# A nanobody against a Rieske domain protein

The nanobody covers an acidic surface on its target, a Rieske domain-containing protein from Cytophagales. Loops rich in aspartate and glutamate form most of this site, alongside a stretch of strand bearing a phenylalanine. All structures and outcomes here are computed predictions, and real binding may differ.

Target sequence: MITRKNNFSGSTLRASNLKFGLLGYIVFAFLLSCSNELFDSPIPEAVFQDIVINVSNPEYNNLNTLGYVYIGGSAGVRGIILYKVNTTTYRAFERNCSYQPNDACATVDVHVSTLFMQDSCCGSTFSWEGNPTGGVAWRPLRQYQTFLNGTMLTITDEVLN

Starting nanobody: QVQLVESGGGLVQAGGSLRLSCAASGSISSDYSMGWYRQAPGKQRELVATIRSNGLIFYADSVKGRFTISRDNAKNTVYLQMNSLKPEDTAVYYCRHKPPGSREKDAYWGQGTQVTVSS

Structure prediction before any mutation:
């Protein structure tokens, strides 16, 4: 009395074809969903007046010792990390994390090692190029335009990326 | 009200040069930024170069050493000299004016000029 008898193959094959089609649709739809998009809010627009600093001022000496300083006040959305790449090149990073940027804790800090930036809230890490290197973030940190004239650095609210 | 008119785009062979012009009409504040953005098909618009009223100049890393931005205050015109052009420079180039500290929605844009670099 064996399932090998034609009852199993005849009826089961037709039901299997119908169920297989339904399962194939579900699997195919699931794969398309996984490949299409991530949902997250944009980093809020920052509007601020030009920030002009003298990088040789003792207040900013950490640019030469640690490689970075924090720029507070009305700078950016949640503040700015200013990084010295070399004597002619600086990068200004928005501290609002690129992952779920509306969360109250979505603020980036320089790791104590000084080798990368981190949002301790979501665990994402970012290189000194601003690119995500670990954790949940997939978008780079926002960078603002900088101008250097002699020792006078200007940070503007123009976004590079 | 400011209006921006770009010109100078076209088709050029790789390694060639083009000069873009952006003529501004209307009253431009003494503390303003003029610049060039570009958008290739299927890509986001990106900053290329800016020049401020006080002469400060910025270049994107991808164009440093190849592109030169300048301005002629008498003609109220900003130029982009593009040398050593690559196929990757193919895009619509937009002139933009935004007063510092204003919002993006308050920026003025030209209609754009096509630059095509053939390999």
């Amino acid at each position: 009395m064996i399932t090998r008898k034609n009852n199993f193959s005849g009826s089961t094959l037709r039901a299997s074809n119908l169920k297989f089609g339904l399962l194939g649709y579900i699997v195919f739809a699931f794969l398309l969903s996984c490949s299409n998009e991530l949902f997250d809010s944009p980093i809020p627009e920052a509007v601020f007046q030009d920030i002009v600093i003298n990088v040789s001022n003792p207040e900013y000496n950490n640019l030469n010792t640690l490689g970075y300083v924090y720029i507070g006040g009305s700078a950016g959305v949640r503040g700015i990390i200013l990084y010295k790449v070399n004597t002619t090149t600086y990068r200004a990073f928005e501290r609002n994390c690129s992952y779920q940027p509306n969360d109250a804790c979505a603020t980036v800090d320089v790791h104590v090692s000084t080798l990368f930036m981190q949002d301790s809230c979501c665990g994402s890490t970012f290189s000194w190029e601003g690119n995500p290197t670990g954790g949940v973030a997939w978008r780079p940190l926002r960078q603002y335009q900088t101008f250097l004239n002699g020792t006078m650095l200007t940070i503007t609210d123009e976004v590079l990326n | 009200q400011v209006q921006l008119v770009e010109s100078g785009g076209g088709l050029v062979q790789a390694g060639g040069s083009l000069r873009l012009s952006c003529a501004a009409s209307g009253s431009i504040s003494s503390d303003y930024s003029m610049g060039w953005y570009r958008q290739a098909p299927g890509k986001q618009r990106e900053l290329v170069a800016t020049i401020r009223s006080n002469g400060l100049i910025f270049y994107a890393d991808s164009v440093k050493g190849r592109f030169t931005i300048s301005r002629d205050n008498a003609k109220n015109t900003v130029y982009l000299q593009m040398n050593s052009l690559k196929p990757e420079d193919t895009a619509v180039y937009y002139c933009r004016h935004k007063p510092p500290g204003s919002r993006e929605k308050d920026a003025y844009w030209g209609q754009g000029t096509q630059v095509t670099v053939s390999s």

Numbering runs sequentially along each chain and follows no antibody scheme. The target offers negative charges at E45, D50, D157 and E158, and nonpolar surface at V47, F147 and L160. The starting nanobody meets these mainly through its CDR2 and CDR3 loops. Each trial makes substitutions in the template, meaning the best nanobody so far.

## CDR3 and the acidic loops

Trial 1. In CDR3, K98 forms salt bridges with target D157 and E158, while P100 grazes target Q49 and D50. What does K98E+P100L do?

Result: The pair is expected to hurt, and the nanobody cannot be placed reliably. Repulsion between E98 and the target's acids is plausible, though this trial alone cannot separate the substitutions.

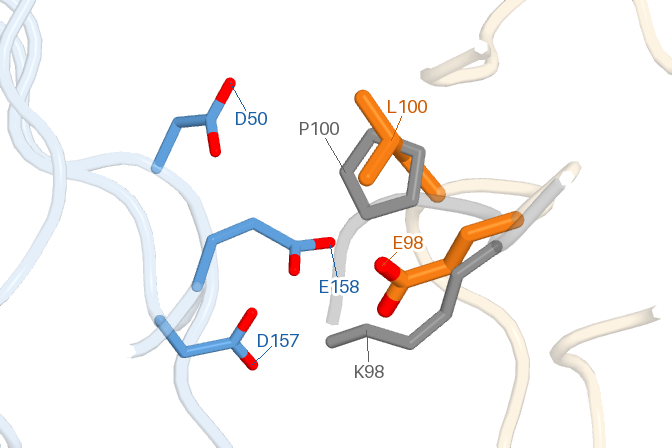
K98E+P100L laid onto the template's pose, with old side chains gray, new ones orange, and target D50, D157 and E158 blue. Each close-up shows one of several predicted models, with close polar atoms joined by dashes; the text goes by what most predictions agree on, which may be fewer bonds.

Trial 2. What about P100L alone, replacing the proline that brushes target Q49 and D50?

Result: By the model, binding is more likely, and this becomes the template. L100 makes no consistent target contact, so contacts do not explain the gain. The comparison points to K98E as the harmful part of trial 1.

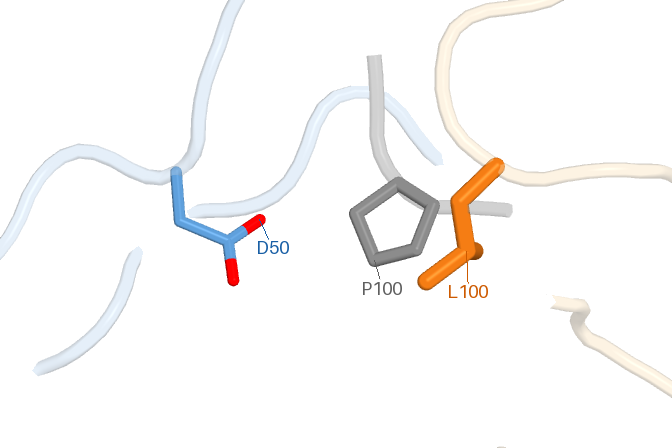
P100L with target D50.

## Contacts across the CDRs

Trial 3. S33 in CDR1 skims target E158, while R103 in CDR3 rests against target E45 and V47 and forms a salt bridge with E45. How does S33A+R103T fare?

Result: It is expected to hurt greatly. No dependable pose emerges. Losing the arginine's charge and reach may be responsible, but S33A could contribute.

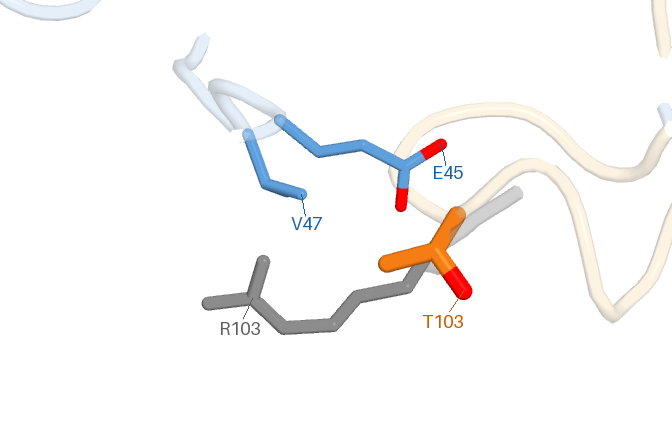
R103T with target E45 and V47.

Trial 4. L56 in CDR2 lies against target F147, and R96 in CDR3 forms a salt bridge with target E158. What follows from L56I+R96W?

Result: The model finds binding far less likely and leaves the placement uncertain. Tryptophan cannot keep the salt bridge, a likelier cause than the modest change to isoleucine, though neither is isolated.

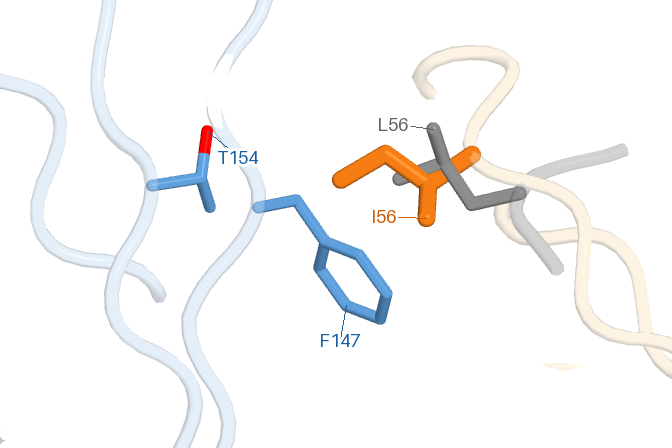
L56I with target F147 and T154.

Trial 5. What does R103N do by itself, replacing the arginine that reaches target E45 and V47?

Result: A large loss in binding is predicted, with no convincing pose. Short, neutral asparagine probably can neither cover this surface nor complement the charge of E45.

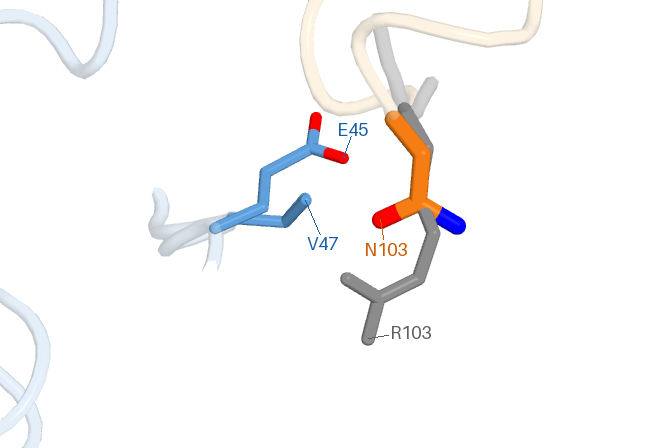
R103N laid onto the template's pose, with target E45 and V47.

Trial 6. K105 in CDR3 has no regular contact with the target. Does K105R matter?

Result: It is expected to make little difference, and the template keeps lysine. R105 also stays clear of the target, which may explain the tolerance. Elsewhere, nanobody E104 comes near the like charge of target E158.

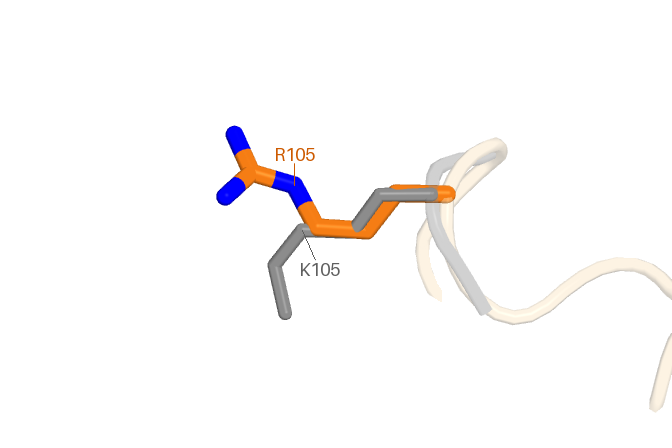
K105R, with no target residue close enough to draw.

## Around target D50, D157 and E158

Trial 7. Nanobody R96 pairs its charge with target E158. What happens with R96N?

Result: This is expected to hurt badly, and the model settles on no clear complex. A neutral amide cannot form the salt bridge, which suggests that this pairing anchors CDR3.

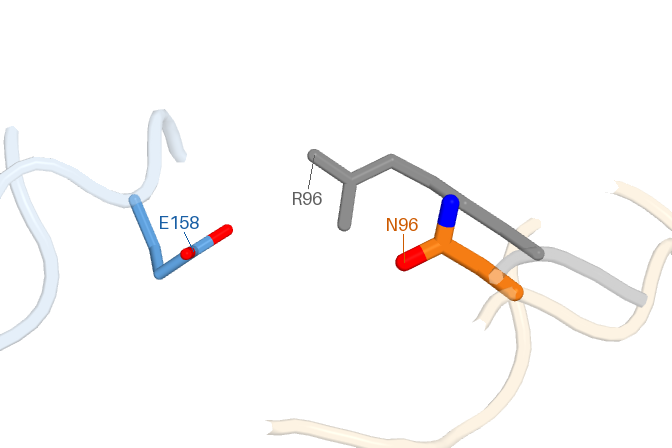
R96N with target E158.

Trial 8. R52 in CDR2 forms a salt bridge with target D50 and leans on target T156. What is the effect of R52S?

Result: Binding is much less likely, by the model, and the pose is unreliable. Serine presumably lacks both the charge to pair with D50 and the length to reach T156.

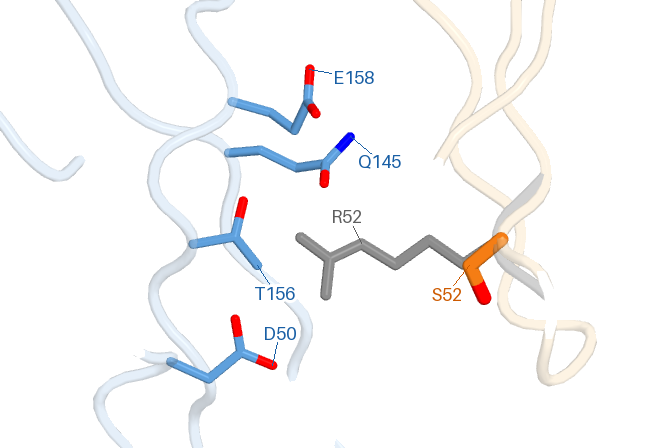
R52S laid onto the template's pose, with target D50, Q145, T156 and E158.

Trial 9. How does R52N fare in place of the same arginine, which contacts target D50 and T156?

Result: It too is expected to hurt greatly, leaving no trustworthy placement. Together, the two replacements suggest that hydrogen-bonding ability cannot stand in for a long, positive side chain here.

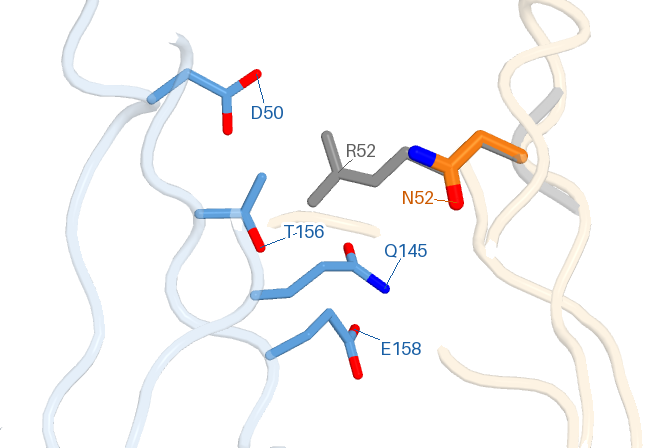
R52N laid onto the template's pose, with target D50, Q145, T156 and E158.

Trial 10. In the current template's CDR3, K98 bridges only to target E158, and S102 lightly brushes target E45 and V47. What does K98R+S102T do?

Result: The pair is expected to help greatly and joins P100L in the template. R98 bridges to both D157 and E158, while T102 just grazes V47. Target E158 also gains a hydrogen bond from nanobody S33 and a salt bridge from R52, and nanobody L56 meets target T154. Arginine's broad charged group may span adjacent acids better than lysine, but neither substitution is tested alone.

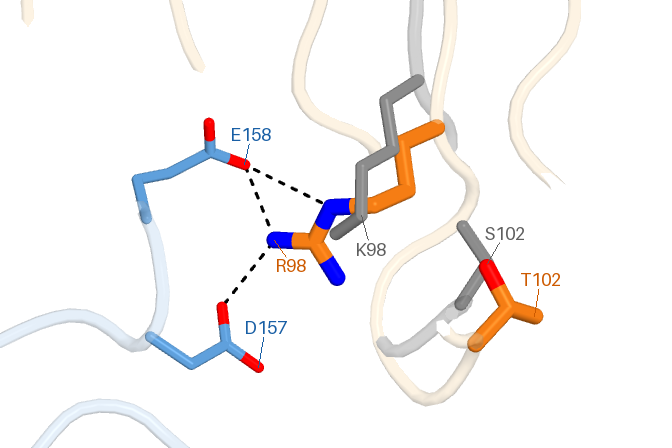
K98R+S102T with target D157 and E158.

Trial 11. With nanobody R98 now paired to target D157 and E158, what comes of R98Y?

Result: Predicted binding falls sharply, and the nanobody's position becomes uncertain. Tyrosine is large but neutral, so, as with K98E, the likely problem is the missing positive charge.

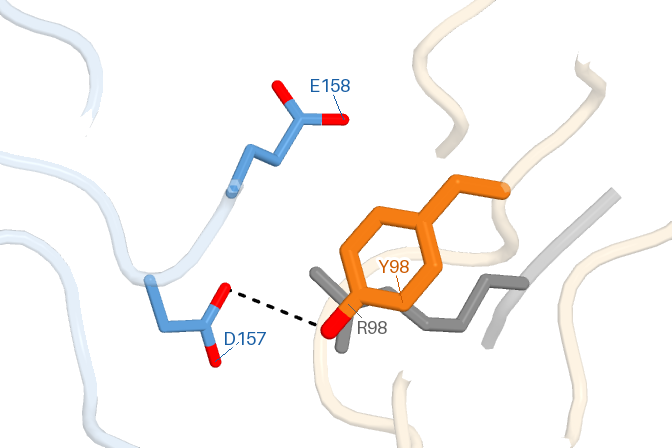
R98Y with target D157 and E158.

## Target E158 and the E45 loop

Trial 12. Nanobody R96 bridges to target E158, and R103 lies against target E45. What does R96T+R103F bring?

Result: The model makes this variant far less likely to bind. T96 has no stable target contact, while F103 touches E45 and V47. Nanobody R52 loses its bridge to E158, and L56 leaves target T154. Framework residues Y37, Q44 and L47 gain contacts with target V159, P140 and L160 respectively, hinting at a shifted pose. Trial 7 makes the lost charge at 96 a suspect, though R103F may share the blame.

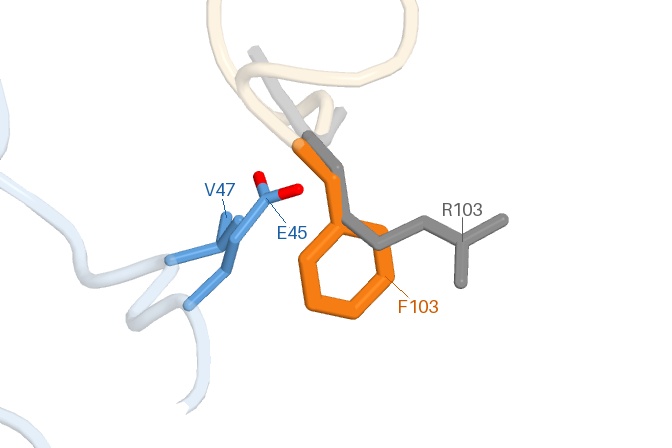
R103F with target E45 and V47.

Trial 13. S33 in CDR1 forms a hydrogen bond with target E158. How does S33Y compare?

Result: It is expected to hurt. Tyrosine presses against E158 without that hydrogen bond. Nanobody R52 loses its contacts with target T156 and E158, and L56 parts from target T154. The ring probably crowds a space that suits serine.

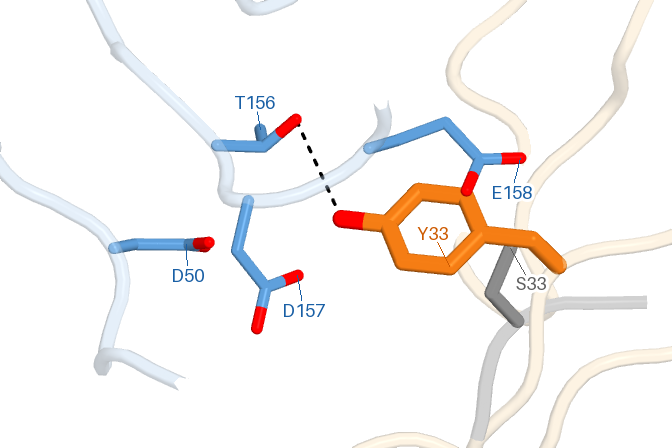
S33Y with target D50, T156, D157 and E158.

Trial 14. Nanobody R103 rests on target E45. What does R103K change?

Result: Binding is about as likely as before, by the model, so the template keeps arginine. K103 lies along target E45 and V47, while nanobody L56 loses contact with target T154. Unlike asparagine, lysine retains length and positive charge, which may be what this position needs.

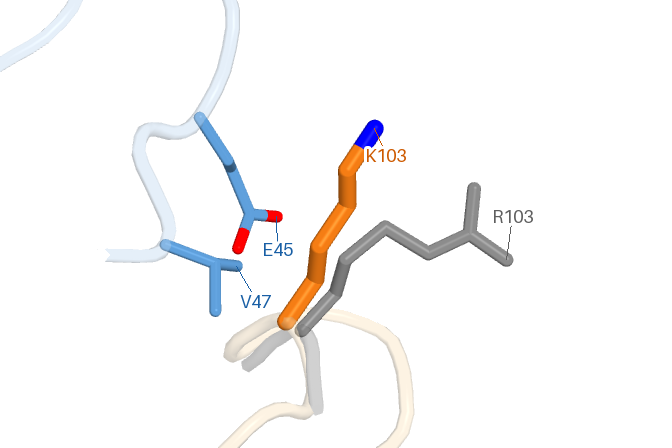
R103K with target E45 and V47.

## CDR2 and the patch around target F147

Trial 15. F58 in CDR2 sits against target Q145, F147 and L160. What is the effect of F58W?

Result: This is expected to help, and it enters the template. W58 touches the same target residues. Nanobody T50 gains a hydrogen bond to Q145, R52 meets F147 but gives up its bridge to target E158, and L56 leaves target T154. The larger ring may cover this mostly nonpolar patch more fully.

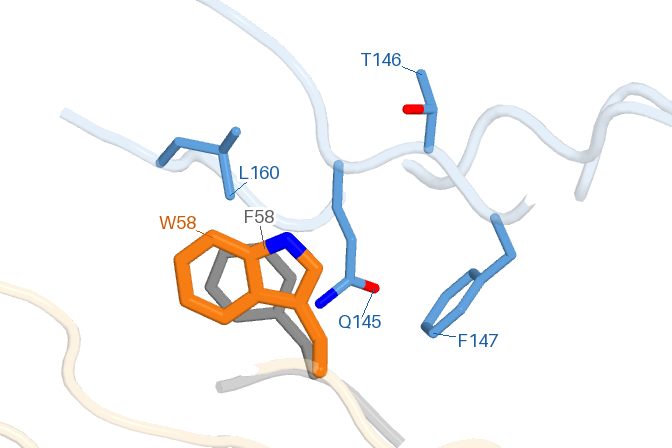
F58W with target Q145, T146, F147 and L160.

## The whole interface

The best design carries F58W+K98R+P100L+S102T. By the model, it is far more likely to bind than the starting nanobody, and its interface is predicted with confidence.

Final nanobody: QVQLVESGGGLVQAGGSLRLSCAASGSISSDYSMGWYRQAPGKQRELVATIRSNGLIWYADSVKGRFTISRDNAKNTVYLQMNSLKPEDTAVYYCRHRPLGTREKDAYWGQGTQVTVSS

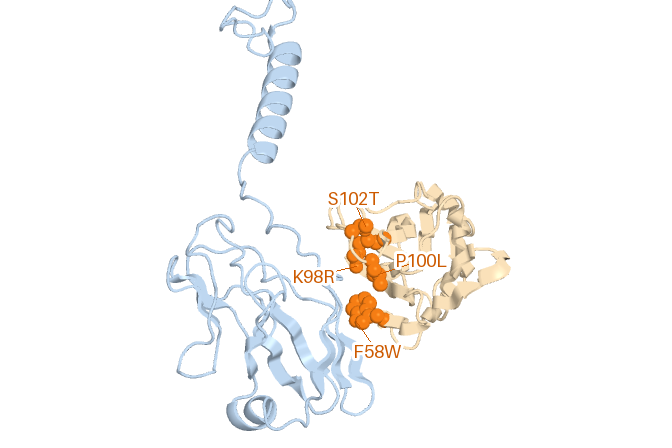
The final complex, with the target pale blue, the nanobody pale orange, and side chains that differ from the start as orange spheres.

The predictions favor long, positive side chains facing the target's acids: nanobody R52 at D50, R96 at E158, and R98 at D157 and E158. Arginine and lysine serve about equally at nanobody position 103, beside target E45 and V47. Around target F147, they favor a large aromatic residue at nanobody position 58, flanked by L56 and by T50, which hydrogen-bonds to target Q145. Leucine is preferred to proline at nanobody position 100, for reasons the contacts do not reveal.

By these predictions, the things to avoid in the nanobody are neutral replacements at 52, 96 and 98, an acid at 98, a short neutral side chain at 103, and a bulky ring at 33, where a small serine can hydrogen-bond to target E158.